Scientist: The target is a Rieske domain-containing protein from Imperialibacter: MIAPIQIWNRVTYPTINSIFAVGLVDMILKKFSWHLWLLIFVLGWSACAPDPSCSDIYLPYVTASFYTVNDAGVETVESVQLDSLWADDADTLLYADTTLSIYGLYVNPEAASTTYHFCLNDTCNSVTFMYDRKEYLISPECGPRFRFQNLTTGFEGFYDSVIVNKPELTLLGEVNVKIYR

The starting design is a 71-residue minibinder: QYSFKELQKLQKNPKYQEKLKEKLKEFFDEIKEEAKNIDNISKIAEILRDKGFSQIEQVATINILMEKVKQ

Backbone model:
């Protein structure tokens, strides 16, 4: 059984459409080639500055929370009123007339320690934050970054204790320091 | 990179705080439940980072939230 298509080979092809199709494609490709060059050039500019994973969670920043412990040994977060809060190395007060249960405090990134004074009614408690500055290489593109860790504390005044809960100075996880008063 | 004086200035700058409060309004409903429990500092910071807040902006916004939520 022979297919009828092979009998007539008068090739029903649209010659004009074939010529127009080739010419139109060639013209479109030529115009798009120039635009593709511009697009590649623009993408090259954007791709030359890829967003690296240089983000870092480390800052010279300490969170300190206040607690009380009742006679049964139960810890309770406490809001503490202060009429002033300031650091030895700072030019001005950080806070005046504030009541918070957690205080977010920058530490001096150019020193090994920072002392803050928590004052109410002429009574001041001071807390000294001591930390190590370490250089880390995130990647060759990002270069070295500084991280602050190995937090320790000392205090002067009437607080019962000041406990380091998280010794890394990061924005992740729990508060760095618990102050029991 | 940042001096202690620069960090203190940023933390206290009222223009900077107003800018952050305006950015915060756009998605306050997303974080208000997390902000009620200040133990969620890292989760708040993660949300702010996903919204394009820089590390300094995250700290400053967290300080604003801590002042509004007494705990």
């Amino acid at each position: 059984m022979i297919a009828p298509i092979q009998i007539w080979n008068r090739v029903t092809y649209p010659t004009i459409n074939s010529i127009f199709a080739v010419g139109l494609v060639d013209m479109i490709l030529k115009k798009f080639s120039w635009h593709l060059w511009l697009l590649i050039f623009v993408l090259g500019w954007s791709a030359c500055a890829p967003d690296p994973s240089c983000s870092d969670i480390y800052l010279p920043y300490v969170t300190a929370s206040f607690y009380t412990v009742n006679d049964a040994g139960v810890e309770t977060v406490e809001s503490v009123q202060l009429d002033s809060l300031w650091a030895d190395d700072a030019d001005t007060l950080l806070y005046a007339d504030t009541t918070l249960s957690i205080y977010g405090l920058y530490v001096n990134p150019e020193a090994a320690s920072t002392t803050y004074h928590f004052c109410l009614n002429d009574t001041c408690n001071s807390v000294t934050f001591m930390y190590d500055r370490k250089e880390y290489l995130i990647s060759p593109e990002c270069g070295p970054r500084f991280r602050f860790q190995n937090l320790t504390t000392g205090f002067e005044g009437f607080y019962d204790s000041v406990i380091v809960n998280k010794p890394e100075l990061t924005l992740l996880g729990e508060v760095n320091v618990k102050i029991y008063r | 990179q940042y001096s202690f004086k620069e960090l203190q200035k940023l933390q206290k700058n009222p223009k900077y705080q107003e800018k952050l409060k305006e950015k915060l309004k756009e998605f306050f409903d997303e974080i208000k439940e997390e902000a009620k429990n200040i133990d969620n500092i890292s989760k708040i910071a993660e949300i702010l980072r996903d919204k394009g807040f820089s590390q300094i902006e995250q700290v400053a916004t967290i300080n604003i939230l801590m002042e509004k939520v007494k705990q």

Where do they meet?

Colleague: Binder helix 1 lies against the target's loop at D89 to D91 and the stretch around Y106. Helix 4 reaches target I102, L172 and G173, while helix 5 covers target L59 and Y61. All the structures and shifts in binding here come from computation, not measurement.

Scientist: Take L7M+K70R. Binder L7 rests against target Y106 and P109, and K70, in the tail, grazes target S79 and T99. What happens?

Colleague: Predicted binding is reduced, so the starting design remains the current lead. No reliable pose emerges, and neither change can be blamed alone.

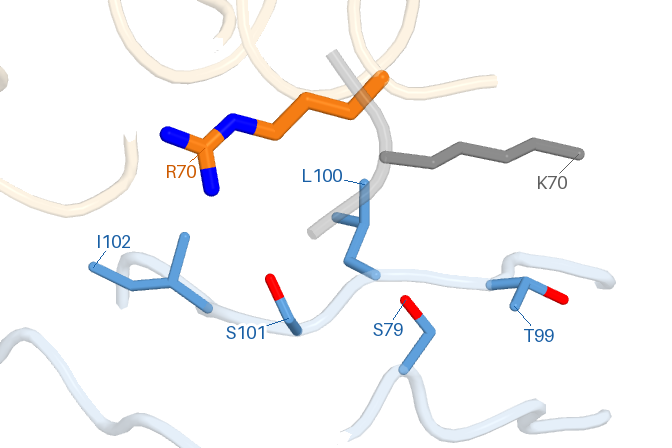
K70R near target S79, T99 and I102, with the old side chain gray, the new one orange and target residues blue. These views use one predicted model apiece and draw its polar contacts as dashes; only those that persist from model to model count as bonds in the text.

Scientist: What about Q11M? This helix 1 glutamine contacts target L94 and Y106 and hydrogen-bonds to the G104 backbone.

Colleague: Predicted binding is essentially unchanged, and Q11 stays. Methionine keeps only target Y106, but gains elsewhere, such as binder M66 meeting target Y103, may offset the losses.

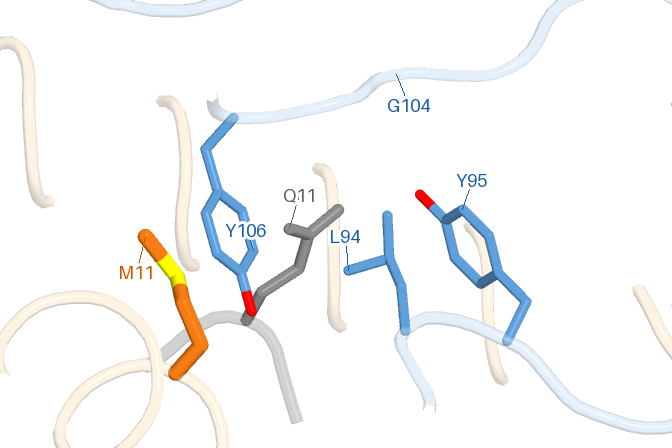
Q11M beside target L94, G104 and Y106.

Scientist: In helix 5, Q58 touches target L171 and N63 hydrogen-bonds to target Y61. How does Q58I+N63I fare?

Colleague: It comes out far behind in the prediction, with no dependable pose. Isoleucine cannot supply that hydrogen bond, which may be part of the cost.

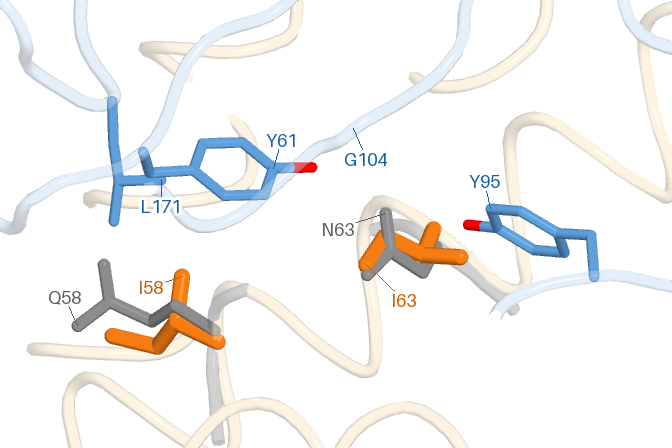
Q58I+N63I with target Y61, Y95 and L171.

Scientist: And S3Y+K5N? Binder S3 brushes target P109 and E110, while K5 forms a salt bridge with target D91.

Colleague: Predicted affinity falls sharply, and the binder's placement is uncertain. A bulky tyrosine just before helix 1 or the lost charge pair could be responsible; this mutant cannot separate them.

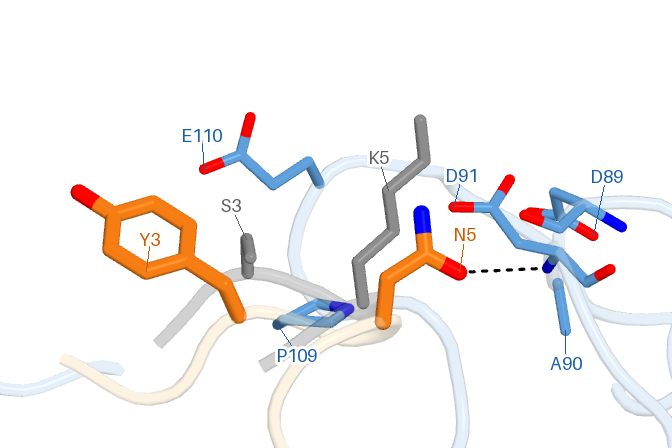
S3Y+K5N near target D91, P109 and E110.

Scientist: Suppose it is S3Y+Q71W, replacing that same serine and the binder's terminal glutamine, which has no steady partner.

Colleague: The calculation disfavors it and gives no trustworthy pose. Tyrosine at position 3 is a shared suspect, though it never appears alone.

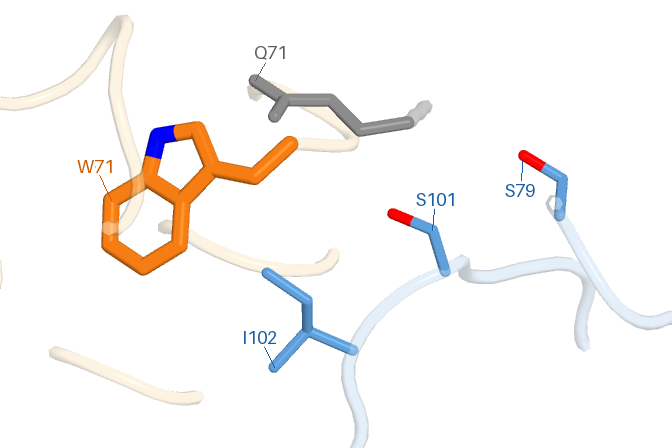
Q71W near target S79, S101 and I102.

Scientist: What does E67W do? The glutamate, in helix 5, leans on target L100.

Colleague: It is predicted to destabilize the complex. Tryptophan may be too bulky there, but without a settled pose the contacts offer no explanation.

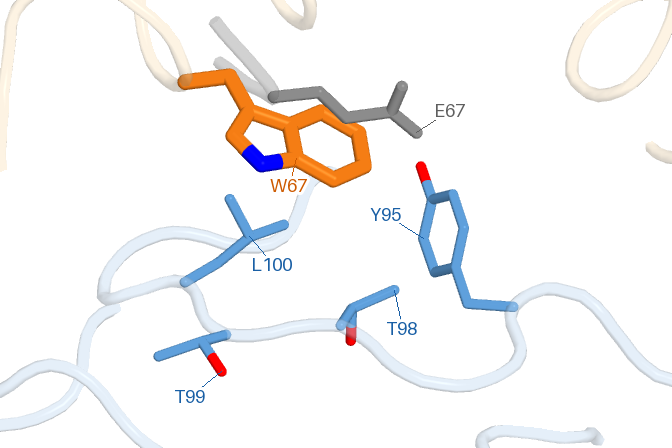
E67W beside target Y95, T99 and L100.

Scientist: Consider K5R+L7F+K12E, all in helix 1. K5 pairs with target D91, L7 meets target Y106 and P109, and K12 touches target L93 and L94, hydrogen-bonding to the former's backbone.

Colleague: Predicted binding is greatly reduced, with no clear placement. Phenylalanine might crowd its neighbors, or the charge reversal might suit this acidic region poorly.

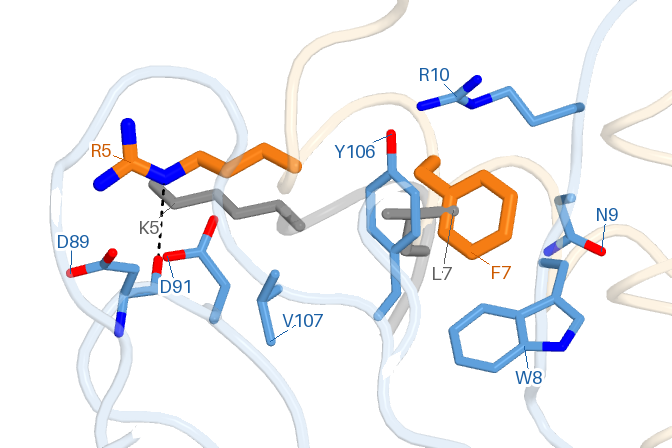
K5R+L7F with target D89, D91 and Y106.

Scientist: How about F4Q+Q11H+Q58R? Binder F4 nestles among target A87, D89, A90, Y106, V107, N108 and T114. Q11 bonds to target G104, and Q58 touches target L171.

Colleague: This mutant is strongly disfavored by the calculation, and its pose is unresolved. Trading an enclosed aromatic ring for a polar amide is plausibly costly, though the other changes may contribute.

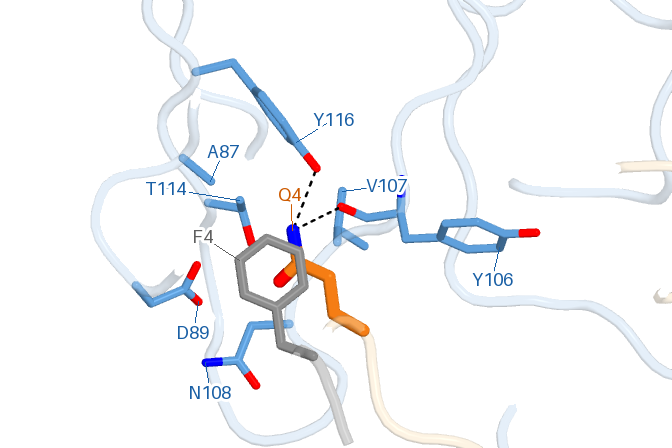
F4Q among target A87, Y106, V107 and T114.

Scientist: And K5N+I56L+K70L? Binder K5 has its salt bridge to target D91, I56 in helix 5 contacts target L59, and K70 skims target S79 and T99.

Colleague: Predicted affinity rises, making this the current lead. N5 hydrogen-bonds to both the side chain and backbone of target D91, L56 keeps target L59, and L70 reaches target I102. Binder L7 also picks up target P60. Either the hydrogen bonds or the added nonpolar contact could explain the gain.

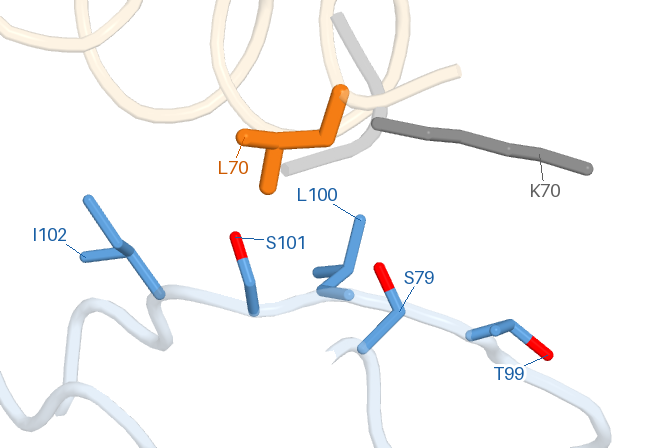
K70L near target S79, T99 and I102.

Scientist: Binder Q8, in helix 1, sits against target A90 and hydrogen-bonds to Y116. What comes of Q8L?

Colleague: It comes out far ahead in the prediction and becomes the current lead. Leucine keeps target A90 but gives up the hydrogen bond, and binder N5 loses its bond to the target D91 side chain. The contacts alone don't explain the gain; perhaps leucine is cheaper to bury here and supports the helix.

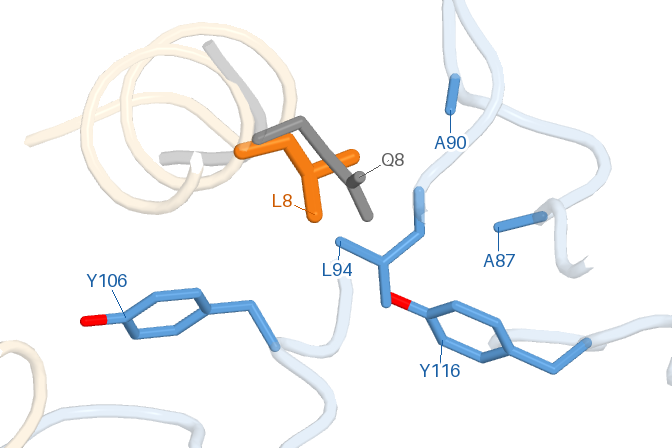
Q8L among target A90, L94, Y106 and Y116.

Scientist: What about I41L+V59A+A60V? In helix 4, I41 now grazes target L171 and V175. In helix 5, V59 contacts target L59, Y61, Y106 and L171, while A60 has no lasting contact.

Colleague: Predicted affinity falls, so the current lead stands. L41 reaches target I102 and G173, A59 keeps target Y61 and Y106, and V60 hardly reaches target Y106. Hydrogen bonds from binder Q11 to target G104 and from binder E67 to target Y95 disappear, suggesting a shifted fit.

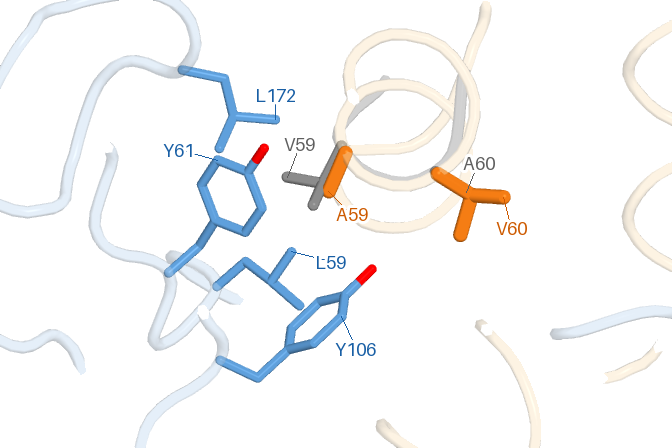
V59A+A60V near target L59, Y61 and Y106, with the old binder laid onto the new pose.

Scientist: Take F4M+M66I. F4 occupies its pocket, and M66, in helix 5, lies against target T63 and I102.

Colleague: The pair is predicted to destabilize the complex substantially. M4 touches target V107, N108, T114 and Y116 but misses A87, D89, A90 and Y106, while I66 keeps only target I102. Binder L7 and L8 lose contacts too, so the ring may help seat helix 1, though M66I could share the blame.

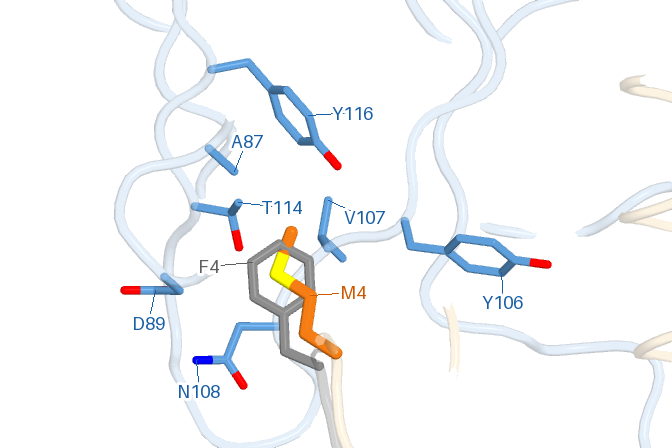
F4M among target A87, Y106, T114 and Y116.

Scientist: And I41L+V59A? Again, I41 lightly touches target L171 and V175, and V59 meets target L59, Y61, Y106 and L171.

Colleague: Predicted binding is improved, and both changes enter the current lead. L41 contacts target G173 and A59 contacts target Y61. Binder S42, A45 and Q55 gain target E174, L172 and L59, respectively, perhaps because the smaller alanine lets the helices settle. The earlier triple mutant differs only by A60V, which marks that valine as the liability in this combination.

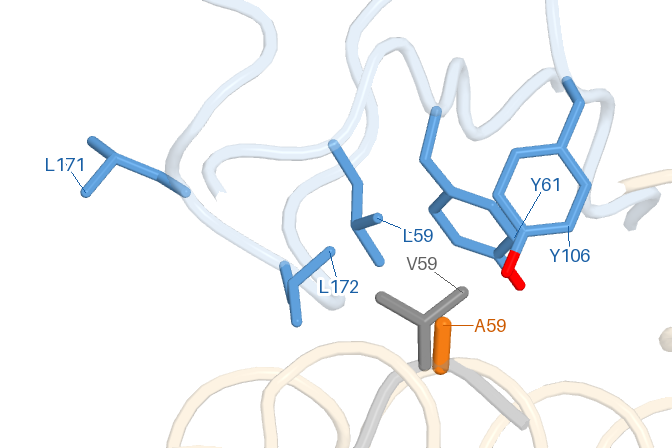
V59A beside target L59, Y61, Y106 and L171.

Scientist: How does F4L+Q11V+N63V do? F4 is in its pocket, Q11 bonds to the target G104 backbone, and N63 now only brushes target Y61 and G104.

Colleague: It lands far behind in the prediction, without a credible pose. Every mutant replacing F4 fares much worse, consistent with a need for the ring, but each carries other changes.

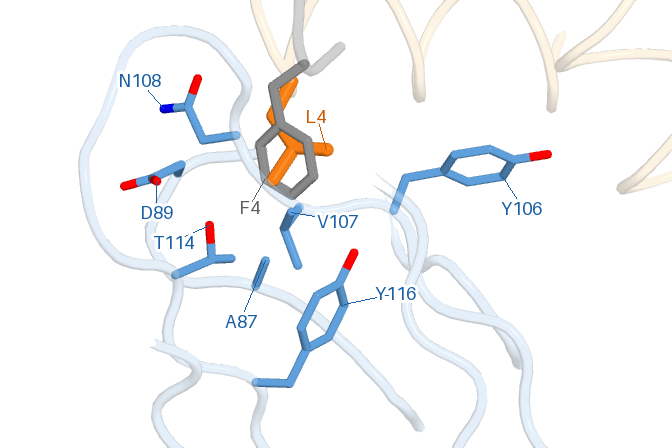
F4L among target A87, Y106, V107 and T114.

Scientist: Binder A45, in helix 4, touches target L172. What does A45V give?

Colleague: A steep fall in predicted affinity. Valine still meets target L172, but binder I62 loses that contact. Binder S42 trades its packing against target G173 and E174 for a backbone hydrogen bond to G173. The branched side chain probably needs more room than this loop allows.

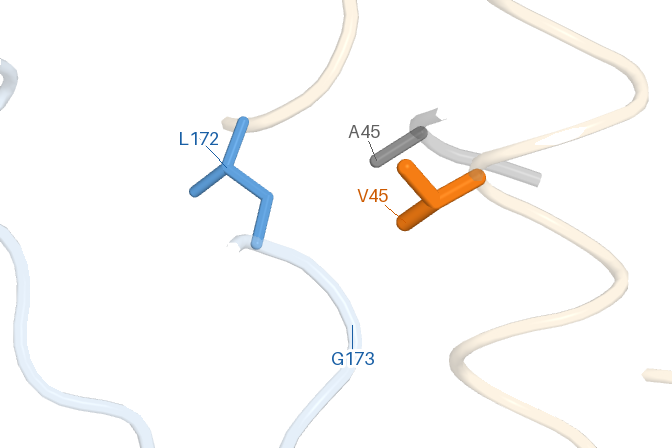
A45V beside target L172 and G173.

Scientist: What about N5K, restoring the lysine? N5 rests on target D91 and hydrogen-bonds to its backbone.

Colleague: The calculation strongly disfavors it, so N5 stays. The salt bridge returns, but the backbone bond goes, binder F4 loses target A90, and binder L7 loses target P60. The shorter asparagine seems to seat helix 1 better. That casts more suspicion on the tyrosine in S3Y+K5N, although the background differs.

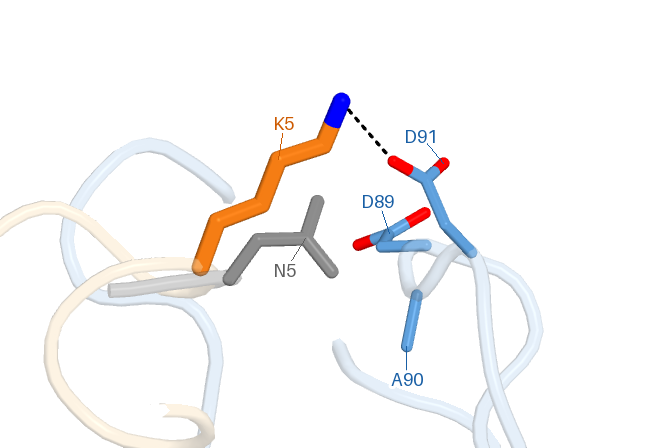
N5K near target D89, A90 and D91.

Scientist: Which design is best overall?

Colleague: The one carrying K5N+Q8L+I41L+I56L+V59A+K70L. It comes out far ahead of the start in the prediction, with a confidently modelled interface: QYSFNELLKLQKNPKYQEKLKEKLKEFFDEIKEEAKNIDNLSKIAEILRDKGFSQLEQAATINILMEKVLQ

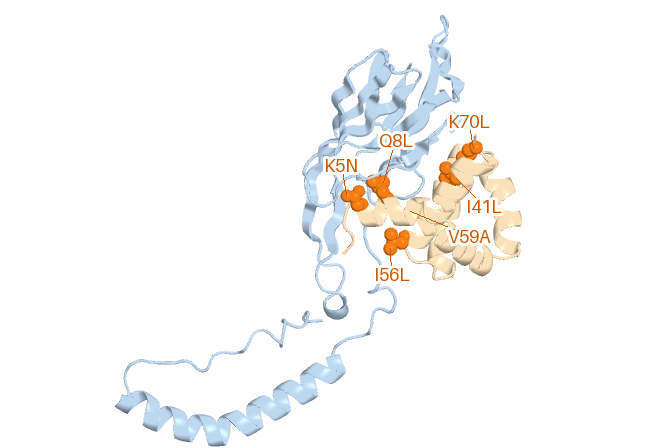
The whole final complex, with the target pale blue, the binder pale orange and side chains that differ from the start as orange spheres.

Scientist: So what does this target want from a binder?

Colleague: In helix 1, the predictions favor asparagine at position 5, bonding to the target D91 backbone, and leucine at 8, against target A90. Single changes support both. They also appear to favor phenylalanine at 4, in the pocket by target Y106, with leucine beside it at 7. Position 11 accepts glutamine or methionine.

In helices 4 and 5, they favor small side chains at 45, facing target L172, and at 60. Leucine at 41 and alanine at 59 are favored as a pair. Leucines at 56 and 70 cover target L59 and I102, though their separate contributions are unknown.

The predictions argue against valine at 45 or 60, tryptophan at 67, and lysine at 5 despite its salt bridge. More tentatively, they discourage tyrosine at 3, isoleucines at 58 and 63 together, and giving up the aromatic ring at 4.